Student: How can a binder cover exposed hydrophobic side chains when lysine, arginine and glutamate sit right beside them? That is the problem at this site on an RNA-binding S4 domain-containing protein from Bacteroidota.

The target sequence is MEFQLNGQEYIQLNDLLKVLSLVGTGGEAKIRILEGEVFLNGEVCQVIRKKLREGDVVQLGEMEILISA

The starting minibinder, of 84 residues, is SLSPGERAALVRRKGRRALRLLRRLRRRERNSPAVQEIIRIAMRIWREAVREGEPEELQDLIEVAKILLAEAGDPVPDGEDDDQ

Predicted starting complex, target first:
Amino acid sequence: MEFQLNGQEYIQLNDLLKVLSLVGTGGEAKIRILEGEVFLNGEVCQVIRKKLREGDVVQLGEMEILISA
Amino acid sequence: SLSPGERAALVRRKGRRALRLLRRLRRRERNSPAVQEIIRIAMRIWREAVREGEPEELQDLIEVAKILLAEAGDPVPDGEDDDQ
């Protein structure tokens, strides 16, 4: 799966999960992140507002998301 | 936009509210290792957000605590949540 930034410099991790409908609400996004379910570039990421830039790879469960320009 | 004094007051208000809710959640879920770990991480975020003056991150913690309290059968009424 791929997410295009479309001219934005970055997207925050919590917003990515909401935009891709991987969670029902922003509160659920925050909880999933704090639970350690999200990996950024192979390492767990528990920073709710982590800025994701071109080339970053986010994993949640079986989903893998490449951040692209 | 907020003056520095208004921003500091907002941080203190949200910080107290976040801490109160996290402590309530910790008591309610004392037998849940998974929730206790979330609280440990949230307390670290809380300390950093208070230090750095970040009200948005404190609001994040308020929202997380309210959701988890509701799931535990201990929902926060809207009026009780209003830190006037």

Tutor: Every structure and outcome here is computed from a model, so it is plausible but untested by experiment. Each design is compared with the parent sequence, meaning the best so far. Residues belong to the binder unless assigned to the target.

Student: Ile41, on helix 2, only grazes target Leu34 and Gln46. What does p.Ile41Ala do?

Tutor: Computed binding goes up, and this becomes the parent sequence. Ala41 rests against target Gln46, Arg44 gains a hydrogen bond to that same residue, and Ile45 reaches target Ile48. The smaller side chain probably lets the helix settle closer.

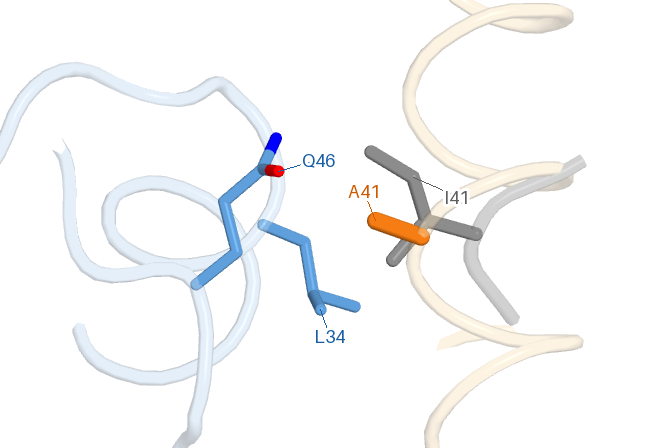
The p.Ile41Ala substitution, with the old side chain gray, the new one orange, and target Leu34 and Gln46 blue. Here and below, any dashes link polar atoms that lie close in one sampled model; only those that persist from model to model count as bonds in the text.

Student: On helix 3, Leu68 lies against target Ile31. What about p.Leu68Ala?

Tutor: It scores far below the parent sequence. Ala68 has no stable target contact, and Asp60 loses its salt bridge to target Lys30. Alanine seems too short to cover this hydrophobic spot.

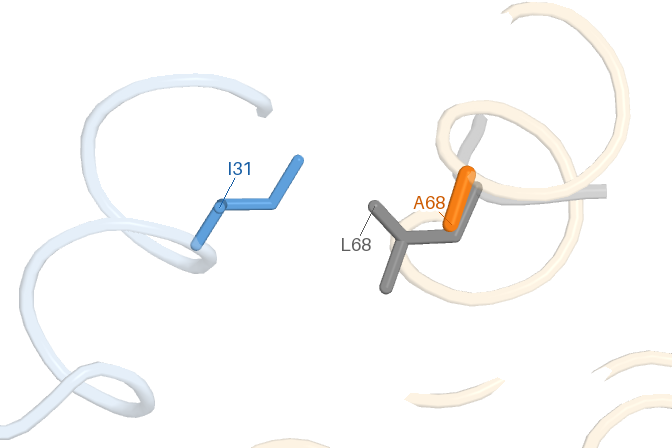
The p.Leu68Ala substitution beside target Ile31.

Student: Ile45 touches target Ile48, while Glu63 lies along target Lys30 and pairs with its charge. How does p.Ile45Arg/p.Glu63Leu fare?

Tutor: It is predicted to be strongly deleterious. No reliable bound arrangement emerges, so contacts cannot explain the result. Adding a positive charge and removing a negative one may suit this basic patch poorly.

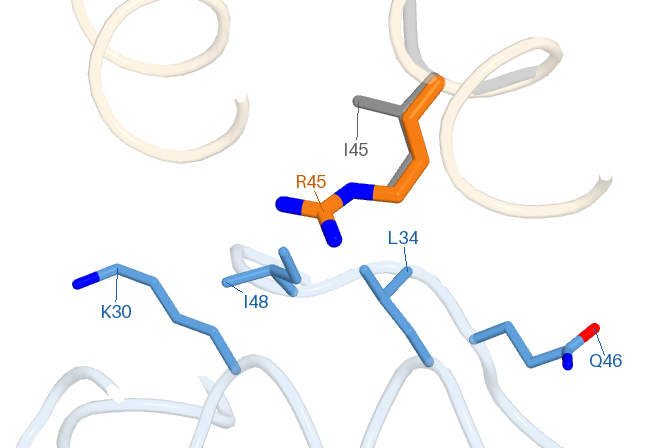
The p.Ile45Arg substitution overlaid on the parent's pose, with target Lys30, Leu34, Gln46 and Ile48.

Student: Glu37 has no lasting target contact, and Ile67 covers target Gly27 and Ile31. What follows from p.Glu37Arg/p.Ile67Glu?

Tutor: Predicted binding is greatly reduced. Arg37 finds no steady partner, Glu67 keeps only target Ile31, and Ala41 and Ile45 lose their packing. A carboxylate against a hydrophobic surface is plausibly costly, though this design does not isolate it.

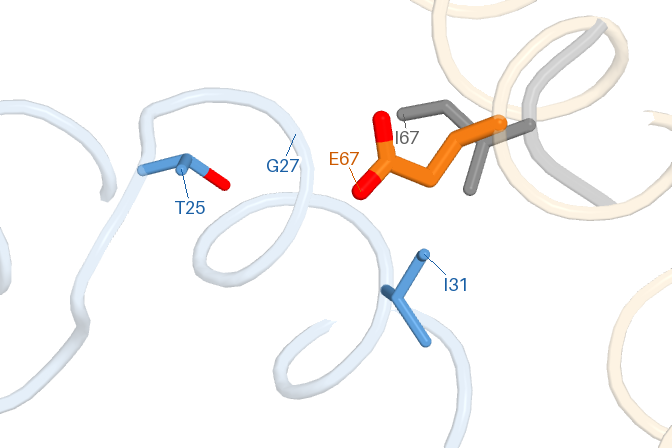
The p.Ile67Glu substitution with target Thr25, Gly27 and Ile31.

Student: And p.Ala41His/p.Glu56Asp? Ala41 sits against target Gln46, and Glu56 now just brushes target Arg49.

Tutor: That design is inferior by the score. His41 touches and hydrogen-bonds to target Gln46, and Asp56 remains peripheral, but Arg44 loses its hydrogen bond and Ile45 its packing. Renewed bulk at position 41 may hold the helix away.

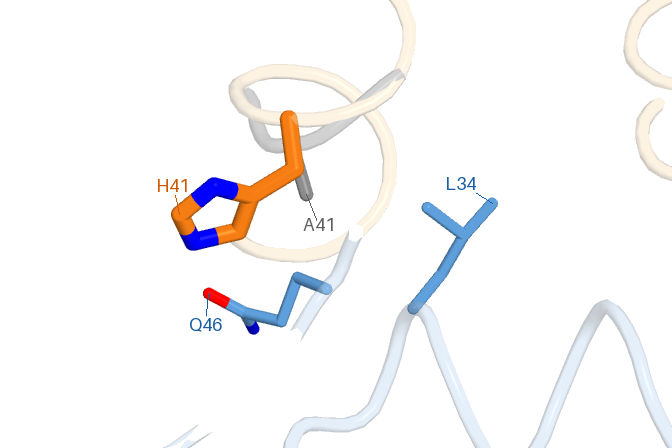
The p.Ala41His substitution near target Leu34 and Gln46.

Student: With Glu37 lacking a partner and Ile45 against target Ile48, what does p.Glu37Arg/p.Ile45Asn do?

Tutor: It is predicted to be beneficial, and both substitutions carry forward. Asn45 hydrogen-bonds to the backbone of target Gln46, while target Leu34 gains packing from Ala41 and a faint touch from Arg37. An amide likely suits the exposed loop backbone, but either substitution could contribute.

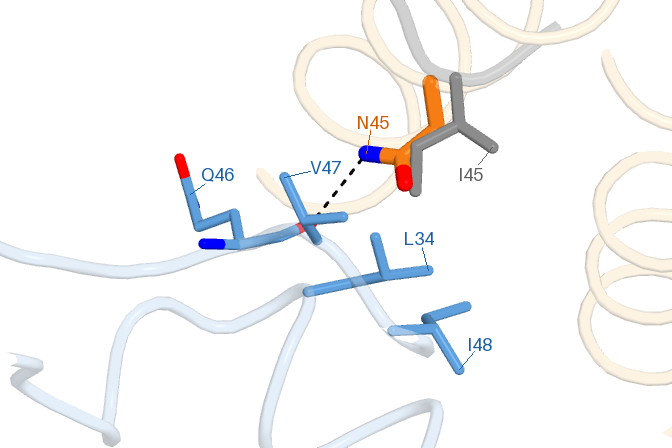
The p.Ile45Asn substitution with target Leu34, Gln46, Val47 and Ile48.

Student: Arg44 hydrogen-bonds to target Gln46, and Leu61 skims target Leu34 and Ile48. How about p.Arg44Phe/p.Leu61Gln?

Tutor: Computed binding goes down. Phe44 makes no persistent contact, while Gln61 skims the same pair. The cost could come from the missing hydrogen bond, added polarity near hydrophobic residues, or both.

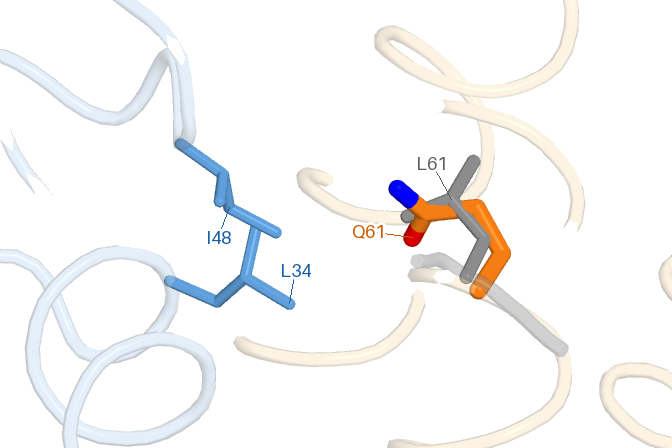
The p.Leu61Gln substitution near target Leu34 and Ile48.

Student: Asp60 nestles among target Lys30, Ile48 and Arg49, forming a salt bridge with the arginine. What happens with p.Asp60Gln?

Tutor: It scores below the parent sequence. Gln60 keeps those neighbours and hydrogen-bonds to target Lys30, and Glu57 gains hydrogen bonds to the target backbone. However, the salt bridge disappears, and Val64 and Ile67 leave target Ile31. The new bonds apparently cannot repay those losses.

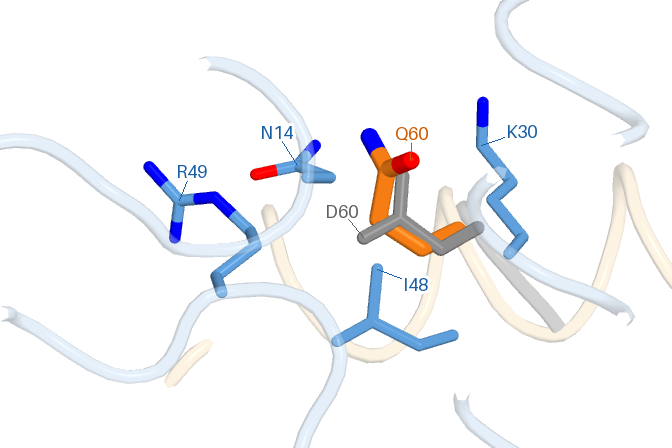
The p.Asp60Gln substitution among target Asn14, Lys30, Ile48 and Arg49.

Student: What of p.Arg44Ile/p.Leu68Val, where Arg44 bonds to target Gln46 and Leu68 meets target Ile31?

Tutor: Predicted binding is reduced. Val68 still reaches target Ile31, but Ile44 has no steady partner. Losing the hydrogen bond may matter again, as may the shorter reach of valine.

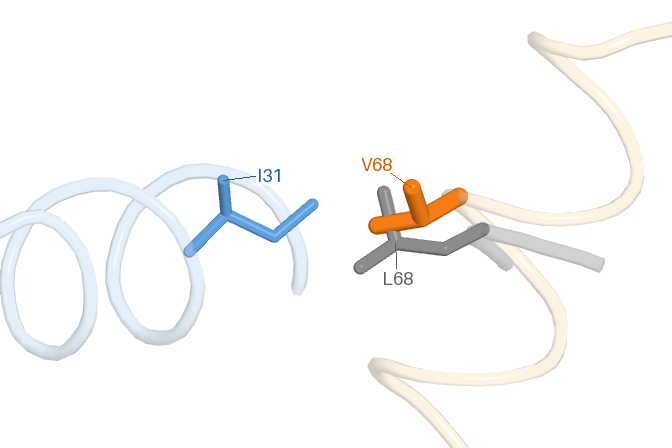
The p.Leu68Val substitution beside target Ile31.

Student: Asp60 and Glu63 form salt bridges with target Arg49 and Lys30, respectively. How does p.Asp60Gln/p.Glu63Gln compare?

Tutor: By the score, it is inferior. Both glutamines touch target Lys30, and Gln60 hydrogen-bonds to it, but neither salt bridge survives. Glu57 shifts its contacts, and Ala41 and Val64 lose some packing. Neutral amides seem a poorer match for this basic patch.

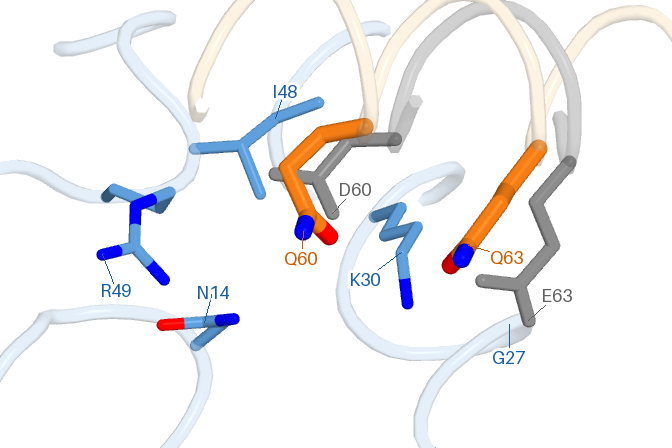
The p.Asp60Gln/p.Glu63Gln substitutions with target Asn14, Gly27, Lys30, Ile48 and Arg49.

Student: Ala41 contacts target Leu34 and Gln46, and Val64 fits against target Lys30, Ile31 and Leu34. What about p.Ala41Trp/p.Val64Leu?

Tutor: Computed binding goes down sharply. The binder cannot be placed with confidence, so its new contacts are unknown. Enlarging two closely fitted side chains may overcrowd the interface.

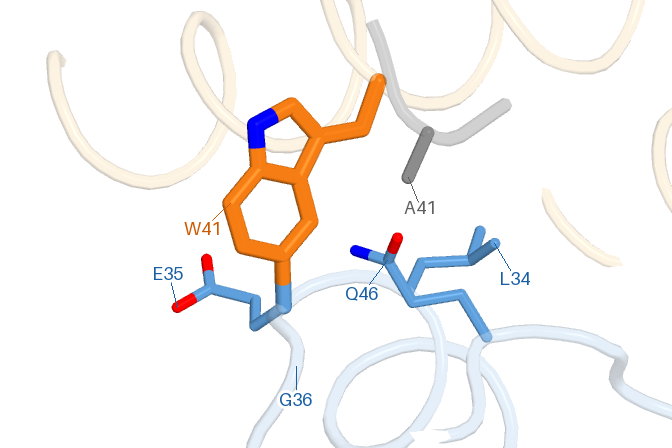
The p.Ala41Trp substitution with target Leu34, Glu35, Gly36 and Gln46.

Student: The binder's Ala34, on helix 2, has no stable target contact, while Glu57 leans on target Arg49. What does p.Ala34Arg/p.Glu57Ala do?

Tutor: It is superior by the score and becomes the parent sequence. Arg34 forms a salt bridge with target Glu35, and Ala57 hardly reaches target Arg49. The added charge pair is a likely reason, although neither substitution appears alone.

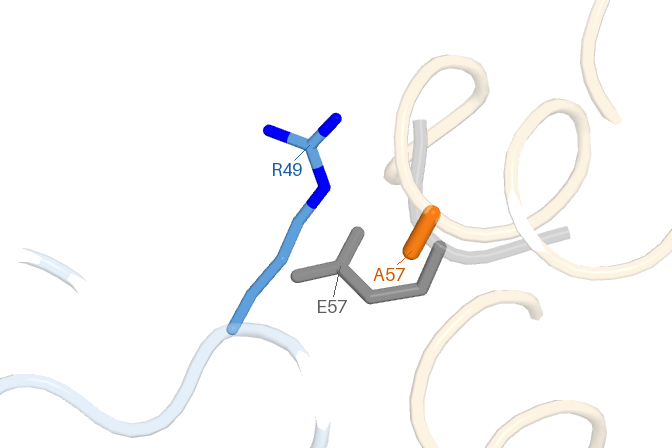
The p.Glu57Ala substitution near target Arg49.

Student: Arg34 now pairs with target Glu35, and Ala42 grazes target Leu34. And p.Arg34Lys/p.Ala42Phe?

Tutor: This is predicted to be deleterious. Lys34 touches target Glu35 without a salt bridge, and Phe42 still only grazes target Leu34. Lysine may lack the geometry of arginine's guanidinium group, or the ring may be hard to accommodate.

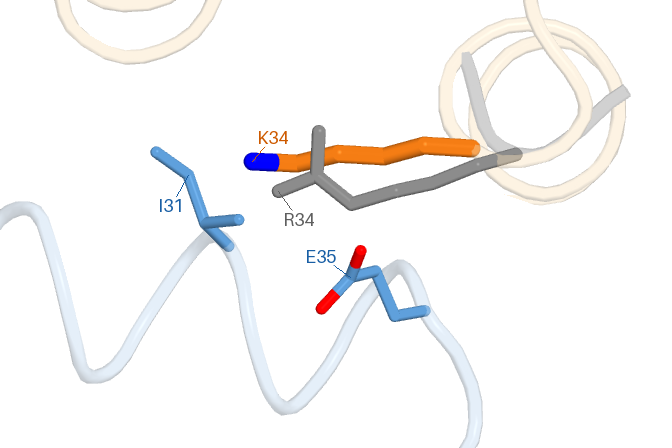
The p.Arg34Lys substitution with target Ile31 and Glu35.

Student: In this parent sequence, Asp60 makes salt bridges to target Lys30 and Arg49 and touches target Ile48. How does p.Asp60Ile fare?

Tutor: It scores far below the parent sequence. Ile60 lies against those same residues but cannot pair with a charge, and a new salt bridge from Glu54 to target Arg49 apparently fails to compensate. As with glutamine, the missing carboxylate probably matters, and isoleucine's side chain cannot even hydrogen-bond.

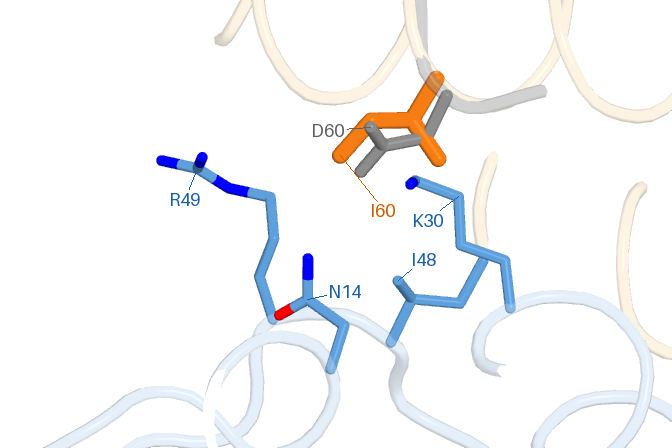
The p.Asp60Ile substitution among target Asn14, Lys30, Ile48 and Arg49.

Student: The binder's Arg30 lies in a loop, with no lasting target contact. What about p.Arg30Pro?

Tutor: Predicted binding is essentially unchanged, and the parent sequence stays. Pro30 finds no partner either, and the loop presumably tolerates its restricted backbone.

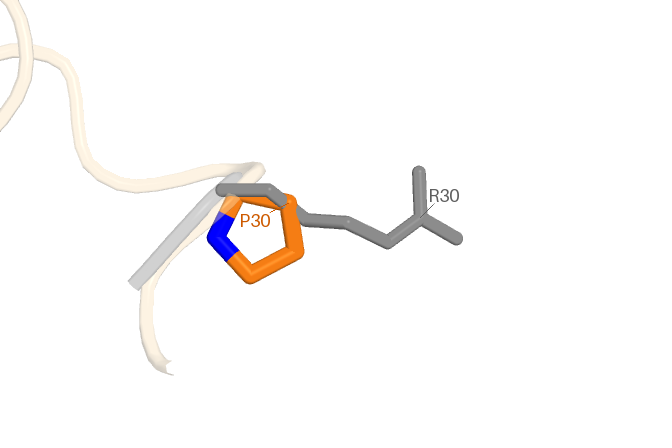
The p.Arg30Pro substitution, with no target residue near enough to draw.

Student: What happens with p.Arg34Met/p.Ala41Ile, given that Arg34 pairs with target Glu35 and Ala41 meets target Leu34 and Gln46?

Tutor: Predicted binding is much reduced. Met34 scarcely reaches target Glu35. Ile41 keeps alanine's neighbours, but Arg44 loses its hydrogen bond to target Gln46, and Asn45 loses one to the backbone of target Ile48. Lost charge and added bulk may both contribute.

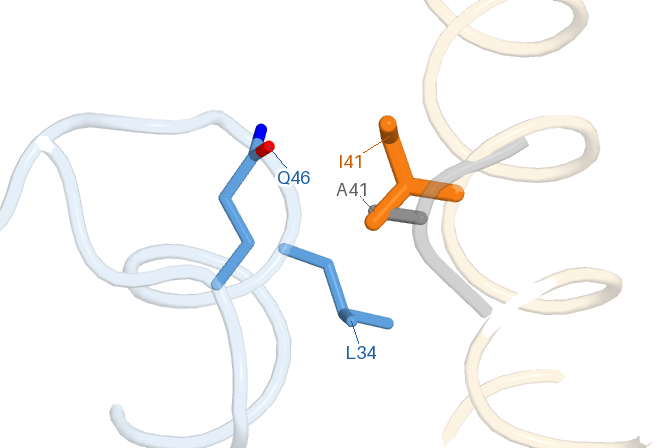
The p.Ala41Ile substitution beside target Leu34 and Gln46.

Student: Which design is best overall?

Tutor: The one carrying p.Ala34Arg/p.Glu37Arg/p.Ile41Ala/p.Ile45Asn/p.Glu57Ala. It scores far above the start, and its interface is predicted with confidence.

Its sequence is SLSPGERAALVRRKGRRALRLLRRLRRRERNSPRVQRIIRAAMRNWREAVREGEPEALQDLIEVAKILLAEAGDPVPDGEDDDQ

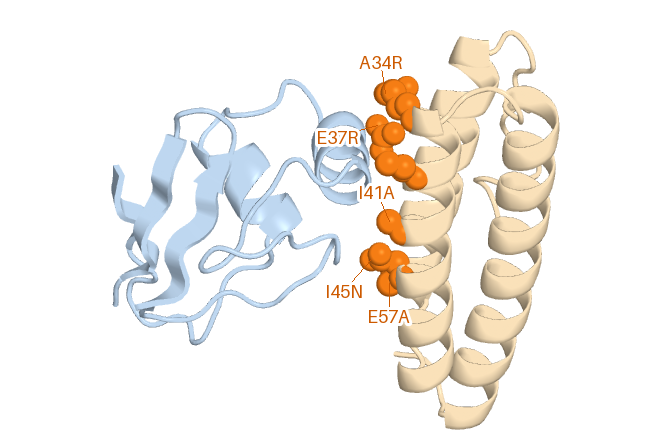
The final complex, with the target pale blue, the binder pale orange, and side chains that differ from the start as orange spheres.

Student: So what does this target want from a binder?

Tutor: The predictions favor a hydrophobic centre bordered by matched charges. Ile38, Val64, Ile67 and Leu68 cover the surface around target Ile31 and Leu34. Acidic Asp60 pairs with target Lys30 and Arg49, Glu63 with target Lys30, and basic Arg34 with target Glu35. A small residue at position 41 appears to let Arg44 hydrogen-bond to target Gln46, and Asn45 to the backbone of target Gln46 and Ile48.

Single substitutions give the clearest support for Ala41, Asp60 and Leu68, so the predictions argue against bulk at 41, loss of charge at 60 and truncation at 68. Less directly, paired substitutions caution against an acid at 67, neutralizing Glu63, or replacing Arg34 or Arg44. Extra contacts are not favored when they come at the cost of this packing and charge pairing.